The target is a CBM13 containing protein from Gemmataceae.

Target sequence: MFRISLAAVTLIAMTLTARADDKYVTIALADGRVLAVADDSDDAGPTVVVVKAGDSKAQQWKVVEDGKLLKVVNRKSGKVLDVSENSTEEGGKIIIWEEKADDNDNQRWSWVGDGKAKQLKSKSSSLVLEADEKGAVVQKKADDKAKGQLWTVTEVK

Starting minibinder: QQQQEANEKRIPMLQVELAMLQRALQKAQQGKGKGFDTAKDKARFIKYVQREIKKVEAKLAQLQ

Predicted complex (target, then binder):
């Protein structure tokens, strides 16, 4: 129970038991594109995009519960999903960055919605993750009709 | 006790954050970054990182 019950209590958030079976996920739009880290050559931090689904660890994440909030950890880098420069504006870039010890609301997220596909809301800006047709990912005002704001989490295996 | 354990975890995290900020600042000031669309975006990033460095340095000074 203890190993499994921690998982059961946090079953949507991939429990923090530190068990060896910590689960990685893909975070996908209905069109099949997945959240991923672009190749890292950016001084501001690697940009987050959507790409065609594949097997790269750059497309895989661990969703870690922190109370009612989440950290979204990239499998390849171990860095966390981050709203660049603490932006509170629409169009603010989404990157990965080293996890901060404090002042880290721009690295905390929550799911919004009651369907299988949900919006991912930034704690710091209250804006949600949105992908466009060209694969760019930014934060935008919530619009539950915007298909680029609706994400489905699926375990990788 | 709990405060002391929390500080023990915070210090290494802050040290890593400071090192990352310093590297990012150095690269941006040298003009070698590929993530800046304009000189204005670069200037804004530099100011942001400089403010974050000051914040992290102040936190480390309080904990050490």
């Amino acid at each position: 129970m203890f190993r499994i019950s921690l998982a059961a209590v946090t079953l949507i958030a991939m429990t923090l038991t530190a068990r060896a079976d910590d689960k990685y996920v893909t975070i996908a739009l209905a069109d099949g594109r997945v959240l991923a880290v672009a190749d890292d050559s950016d001084d501001a931090g690697p940009t987050v995009v959507v790409v065609k689904a594949g097997d790269s660890k750059a497309q895989q994440w661990k969703v870690v519960e922190d109370g009612k909030l989440l950290k979204v950890v990239n499998r390849k880098s171990g860095k966390v999903l981050d709203v660049s420069e603490n932006s509170t504006e629409e169009g603010g870039k989404i990157i990965i960055w080293e996890e901060k010890a404090d002042d880290n609301d721009n690295q905390r997220w929550s799911w919004v919605g009651d369907g299988k596909a949900k919006q991912l809301k930034s704690k710091s800006s209250s804006l949600v993750l949105e992908a466009d047709e060209k694969g760019a990912v930014v934060q935008k005002k919530a619009d539950d009709k915007a298909k680029g704001q609706l994400w489905t989490v699926t375990e990788v295996k | 006790q709990q405060q002391q354990e929390a500080n023990e975890k915070r210090i290494p995290m802050l040290q890593v954050e400071l090192a990352m900020l310093q590297r990012a600042l150095q690269k941006a000031q040298q003009g070698k970054g590929k993530g800046f669309d304009t000189a204005k975006d670069k200037a804004r990033f530099i100011k942001y990182v400089q403010r974050e460095i000051k914040k992290v340095e102040a936190k480390l000074a309080q904990l050490q």

Nothing here is measured in a lab: the structures and the effect of every change are computer predictions.

The first mutant, carrying Lys32Arg, Phe45Glu, Tyr48Lys and Lys59Glu in the binder, shows greatly reduced predicted binding. The model cannot place it reliably. Phe45 and Tyr48 had rested against the target's Glu85, and Lys59 had paired with its Asp103, so the new glutamates plausibly put acid against acid.

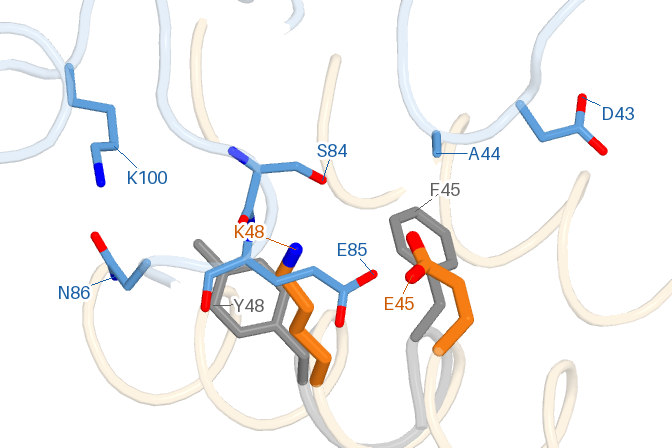
Phe45Glu and Tyr48Lys overlaid on the earlier pose near target Glu85, with old side chains gray, new ones orange and target residues blue. In every panel, a dashed line is a polar contact in that particular model; only those that persist from model to model count as bonds in the text.

By the model's reckoning, the mutant with Glu17Phe, Leu21Arg and Phe36Tyr is a far weaker binder than the running best, still the starting design. Again no dependable pose emerges. Losing Glu17's contact with target Lys100 may hurt, as may putting a charge where Leu21 lay against target Trp97.

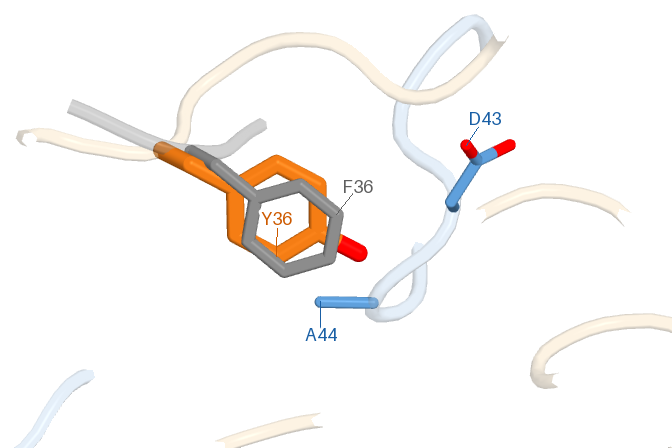
Phe36Tyr overlaid on the earlier pose near target Asp43 and Ala44.

The thing to know about Glu5Gln, Phe45Val and Val49Met is that together they greatly strengthen the predicted interaction. The binder shifts: Val45 meets the target's Trp97, whereas Phe45 met Glu85, and Met49 reaches Ala44 and Trp97, whereas Val49 had no lasting contact. Gln5 stays out of the interface.

Elsewhere, binder Glu17 and Lys34 gain hydrogen bonds to the backbone of target Ala101 and Asp39, respectively, and Lys27 pairs with target Asp42. Nonpolar side chains around the tryptophan ring are a likely source of the gain, though no mutation is tested alone. This becomes the running best.

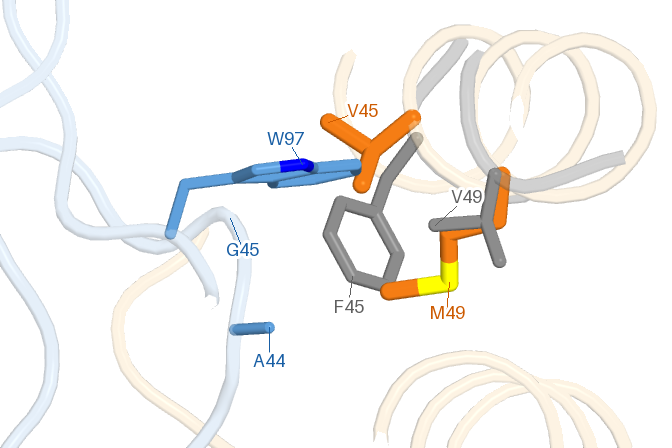
Phe45Val and Val49Met by target Ala44, Gly45 and Trp97, with the old binder overlaid on the new pose.

With Glu52Met, the binder's predicted hold is neither tighter nor looser. Either side chain only grazes the target's Trp97 and Lys100, probably too lightly for its chemistry to matter. Glu52 stays.

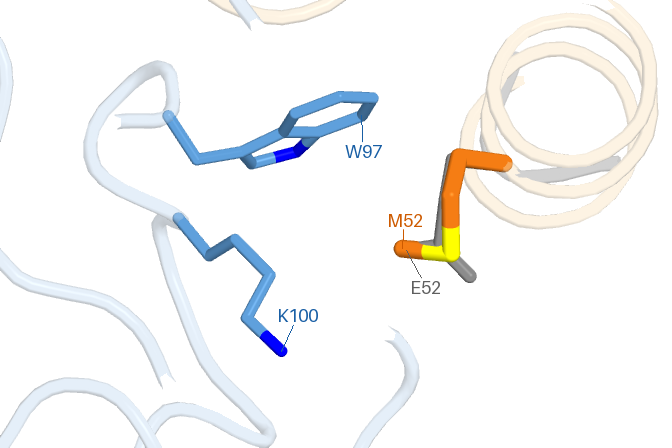
Glu52Met near target Trp97 and Lys100.

The mutant combining Leu21Ala, Lys34His and Glu52Asp shows sharply reduced binding in the prediction. His34 keeps the hydrogen bonds Lys34 made to the target's loop, and Asp52 remains peripheral. Ala21, however, no longer reaches target Trp97, making that lost packing the leading suspect. Binder Arg51 also loses its salt bridge to Glu85.

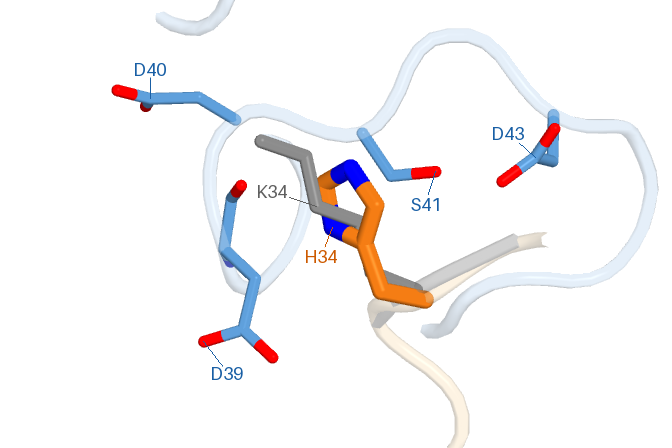
Lys34His beside target Asp39, Ser41 and Asp43.

The model rates the Leu14Arg, Tyr48His and Arg51Ile mutant a much weaker binder than the running best. Arg14 trades packing on target Ala101 for a salt bridge to Asp102, while binder Arg10 loses its own. His48 keeps Trp97 but lets go of the target's Glu85, and neither Ile51 nor Arg44 pairs with that acid. Abandoning Glu85 may well outweigh the new bridge.

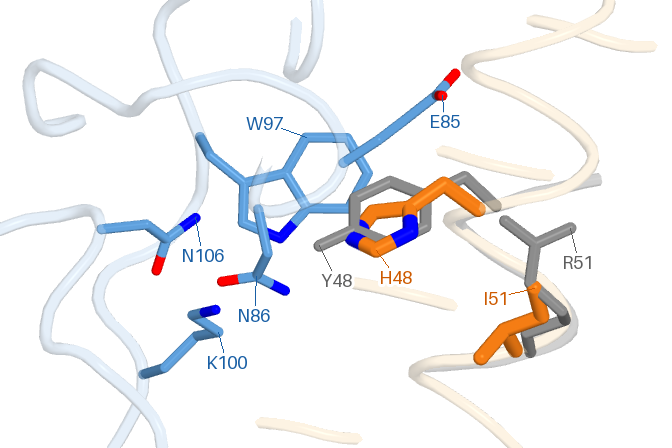
Tyr48His and Arg51Ile near target Glu85 and Trp97.

Tyr48Met, on its own, strengthens the predicted interaction. Methionine lies against the target's Glu85 and Trp97 just as tyrosine did, and a few contacts elsewhere disappear, so the contacts alone don't explain the gain. Perhaps a flexible chain fits there more comfortably than a rigid ring. Met48 joins the running best.

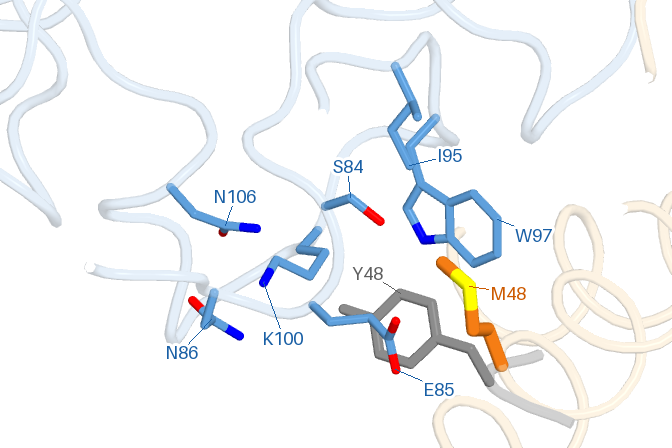
Tyr48Met near target Glu85, Ile95 and Trp97.

Next come Gly33Val, Met48Tyr and Met49Ile, and the modelled hold is much looser. Val33 adds packing on the target's Asp43 and Pro46, but Tyr48 undoes the previous gain, and Ile49 touches Trp97 without reaching Ala44. A shorter, branched side chain may be unable to span that gap.

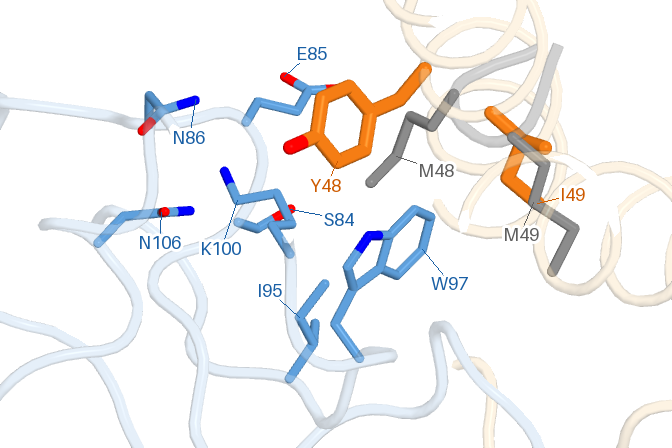
Met48Tyr and Met49Ile near target Glu85 and Trp97.

The Glu17Gln, Phe36Trp and Met49Ala mutant shows reduced predicted binding. Gln17 preserves the glutamate's contacts, and Trp36 swaps packing on target Gly45 for a hydrogen bond to the Ala44 backbone. Ala49 loses touch with Ala44, and binder Arg44 and Arg51 both lose their salt bridges to Glu85. Either loss could account for the decline.

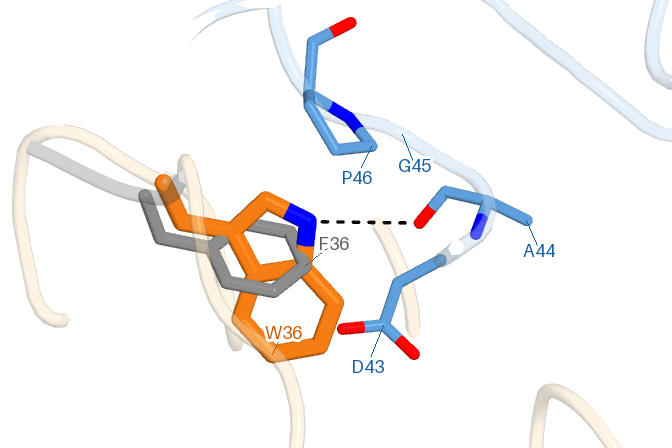
Phe36Trp beside target Ala44, Gly45 and Pro46.

As the model sees it, the mutant with Arg10Val, Gly33Tyr, Phe36Tyr and Arg44Tyr binds far more weakly than the running best. It has no trustworthy pose to inspect. The arginines had paired with the target's Asp102 and Glu85, and uncharged replacements cannot do that, although the bulkier loop could also be responsible.

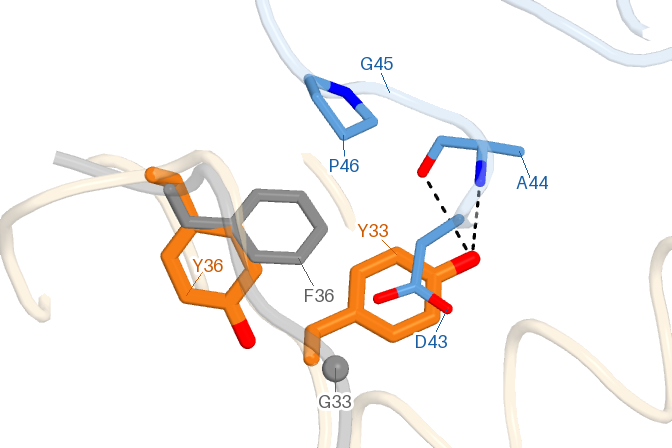
Phe36Tyr and Gly33Tyr near target Asp43, Ala44, Gly45 and Pro46.

What Met49Glu does is greatly weaken the predicted interaction. Glutamate still touches the target's Trp97 but loses Ala44, and binder Leu21 slips off Glu98. As a lone mutation, this is good evidence that position 49 suits a nonpolar chain: a carboxylate is costly to strip of water, and this face of the target is already acidic.

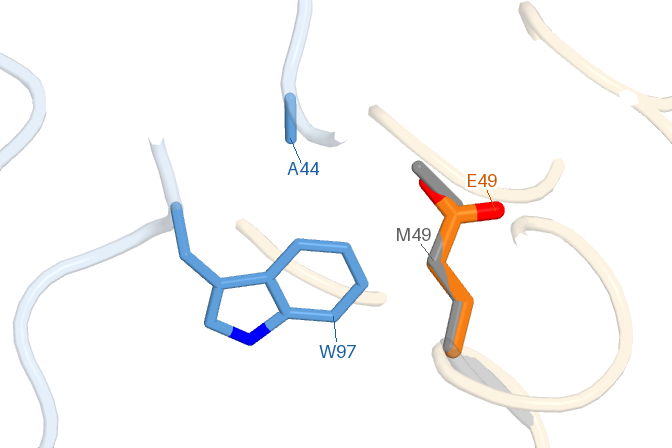
Met49Glu near target Ala44 and Trp97.

After Lys27Arg, the computed hold on the target is about the same. Lysine formed salt bridges with target Asp42 and Asp43, while arginine keeps only the latter, suggesting that the Asp42 bridge is dispensable. Lys27 stays.

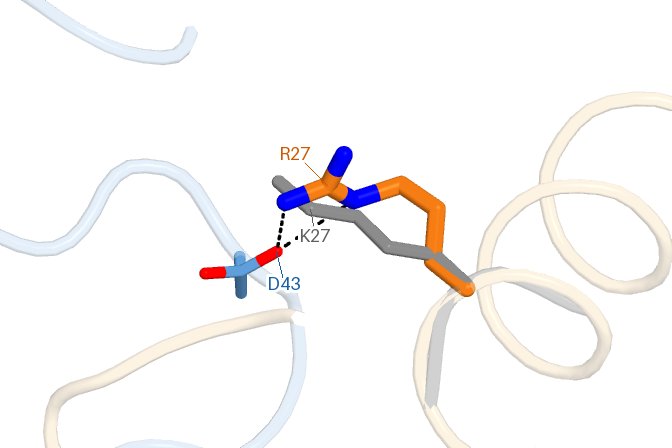
Lys27Arg by target Asp43, with the old binder overlaid on the new pose.

Combining Lys27Arg, Val45Phe and Met48Tyr gives greatly reduced predicted binding. Arg27 again pairs with target Asp43 and made little difference alone, which points to the aromatic rings. Phe45 adds contact with target Ile95 and Tyr48 keeps Glu85 and Trp97, but binder Met49 comes away from Ala44. The rings may crowd a site that slimmer side chains fill well.

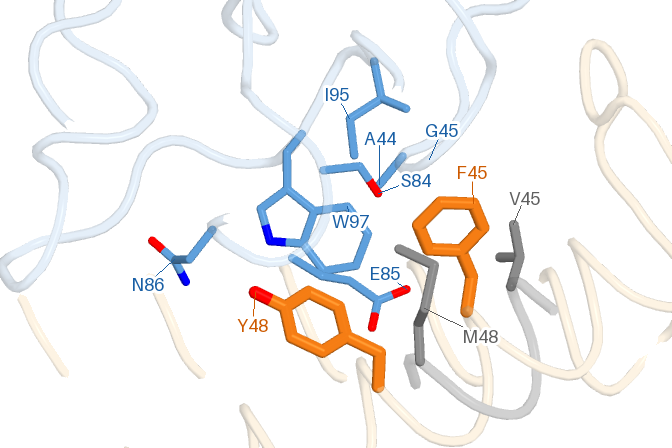
Val45Phe and Met48Tyr near target Glu85, Ile95 and Trp97.

By the model's reckoning, the Lys59Tyr mutant is a weaker binder than the running best. Tyrosine still leans on the target's Asp102 but cannot make lysine's salt bridges to Asp102 and Asp103. Binder Lys55 picks up Asp103, apparently without making up the difference.

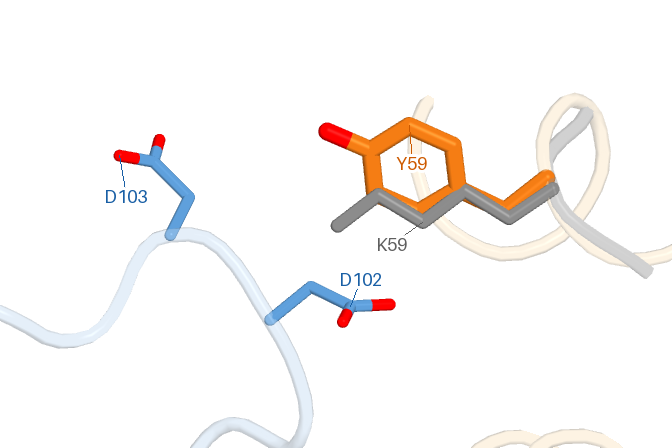
Lys59Tyr beside target Asp102 and Asp103.

Together, Val45Phe, Met48Tyr and Met49Val greatly weaken the predicted interaction. They restore the starting residues at these positions, and the pose shifts. Phe45 and Tyr48 sit against the target's Glu85 and leave Trp97, while Val49 has no lasting partner. Tyr48's new hydrogen bond to target Asn86 seems a poor exchange for covering the tryptophan.

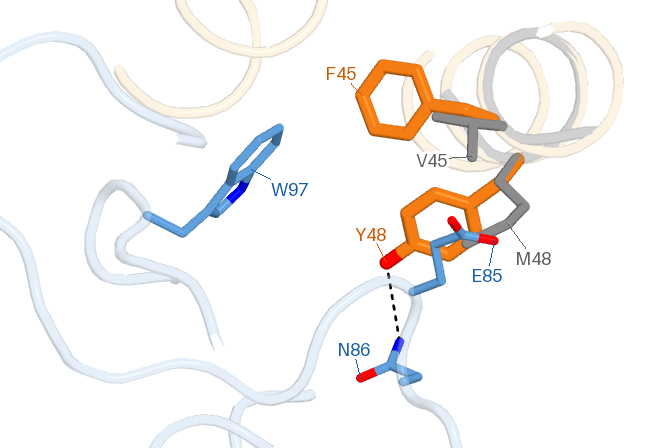
Val45Phe and Met48Tyr near target Glu85, Asn86 and Trp97, with the old binder overlaid on the new pose.

With Met13Arg, Gly33Val, Lys42Leu and Glu52Gln, the predicted hold is tighter. Arg13 hydrogen bonds to the backbone of target Ala101, where methionine only packed, and Val33 settles against Asp43, which glycine merely brushed. Leu42 makes no lasting contact and Gln52 only skims target Lys100.

The new hydrogen bond is an appealing explanation, but the credit cannot be divided, and Val33 also appeared in a much weaker mutant. All these mutations enter the running best.

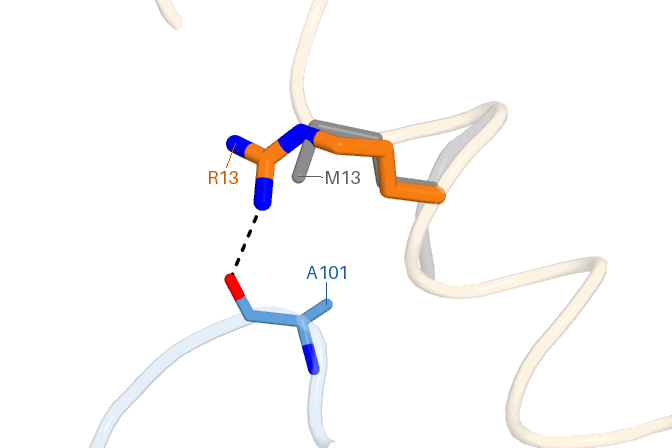
Met13Arg beside target Ala101.

The Arg10Glu, Phe36Trp and Val45Ala mutant shows much poorer predicted binding. Glu10 replaces a salt bridge to the target's Asp102 with a like charge, and Ala45 scarcely reaches Trp97. Repulsion and lost packing probably outweigh the extra contact Trp36 makes with target Ala44.

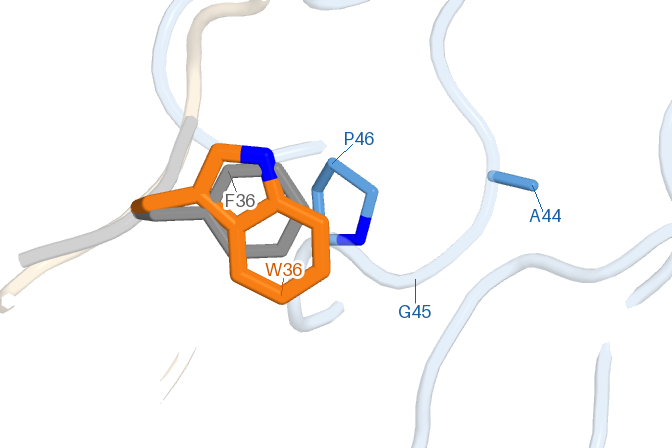
Phe36Trp against target Ala44, Gly45 and Pro46.

The model judges the Glu17Ala, Lys32Phe and Met48Leu mutant a far weaker binder than the running best, and finds no reliable pose for it. Alanine cannot supply Glu17's side-chain hydrogen bond to target Ala101, and branched leucine may fit against Trp97 less well than methionine. Lys32 had hardly touched the target.

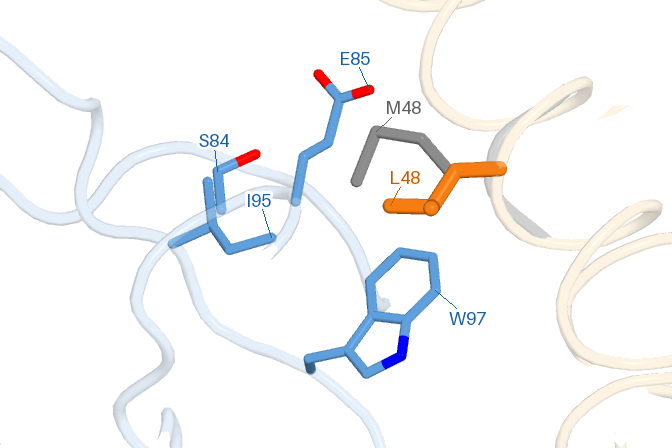
Met48Leu overlaid on the earlier pose near target Glu85 and Trp97.

The combined effect of Glu17Asp, Ala24Lys, Val33Arg and Met48Leu is to weaken the predicted interaction greatly. The placement is again uncertain, so explanations are tentative. Asp17 may be too short to reach the target's Ala101, and Lys24 adds bulk near its Ala44 and Glu98. Both this mutant and the previous one alter positions 17 and 48, so their effects cannot be separated.

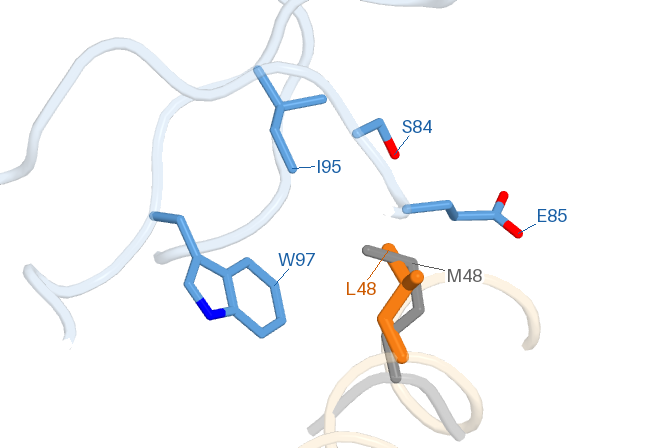
Met48Leu near target Ser84, Glu85, Ile95 and Trp97.

The best design overall carries Glu5Gln, Met13Arg, Gly33Val, Lys42Leu, Phe45Val, Tyr48Met, Val49Met and Glu52Gln. It has a confidently modelled interface and is predicted to bind far better than the starting design.

Final sequence: QQQQQANEKRIPRLQVELAMLQRALQKAQQGKVKGFDTAKDLARVIKMMQRQIKKVEAKLAQLQ

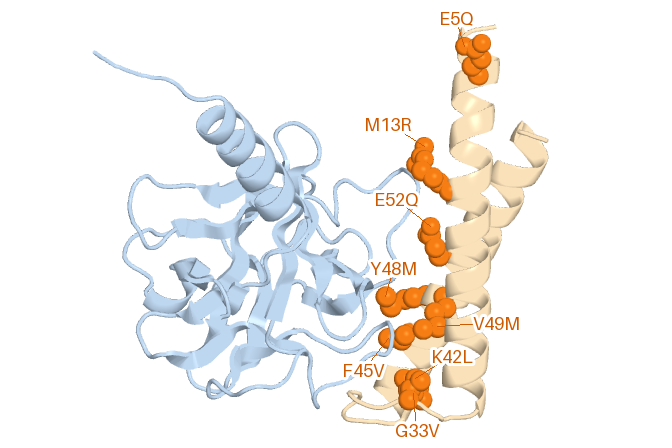
The final complex, with the target pale blue, the binder pale orange and side chains that differ from the start as orange spheres.

For this target, the predictions favor nonpolar, nonaromatic side chains around its Trp97: the binder's Leu21, Val45, Met48 and Met49, the last long enough to reach Ala44 too. Single mutations support methionine over tyrosine at 48 and over glutamate at 49.

Around that patch, they favor positive charges facing the target's acids: Arg10 and Lys59 at Asp102 and Asp103, Arg44 and Arg51 at Glu85, and lysine or arginine at 27 by Asp43. Only Lys59 has its charge tested in isolation. The best design also hydrogen bonds to the target's backbone, through Arg13 and Glu17 at Ala101 and Lys34 at Asp39, and rests Phe36 on Gly45 and Pro46.

The predictions argue against an acid at binder position 49 and, less directly, against acids at 10 or 59, aromatic rings at both 45 and 48, and trimming the side chains that cover Trp97. Extra contacts alone are no guarantee of better predicted binding.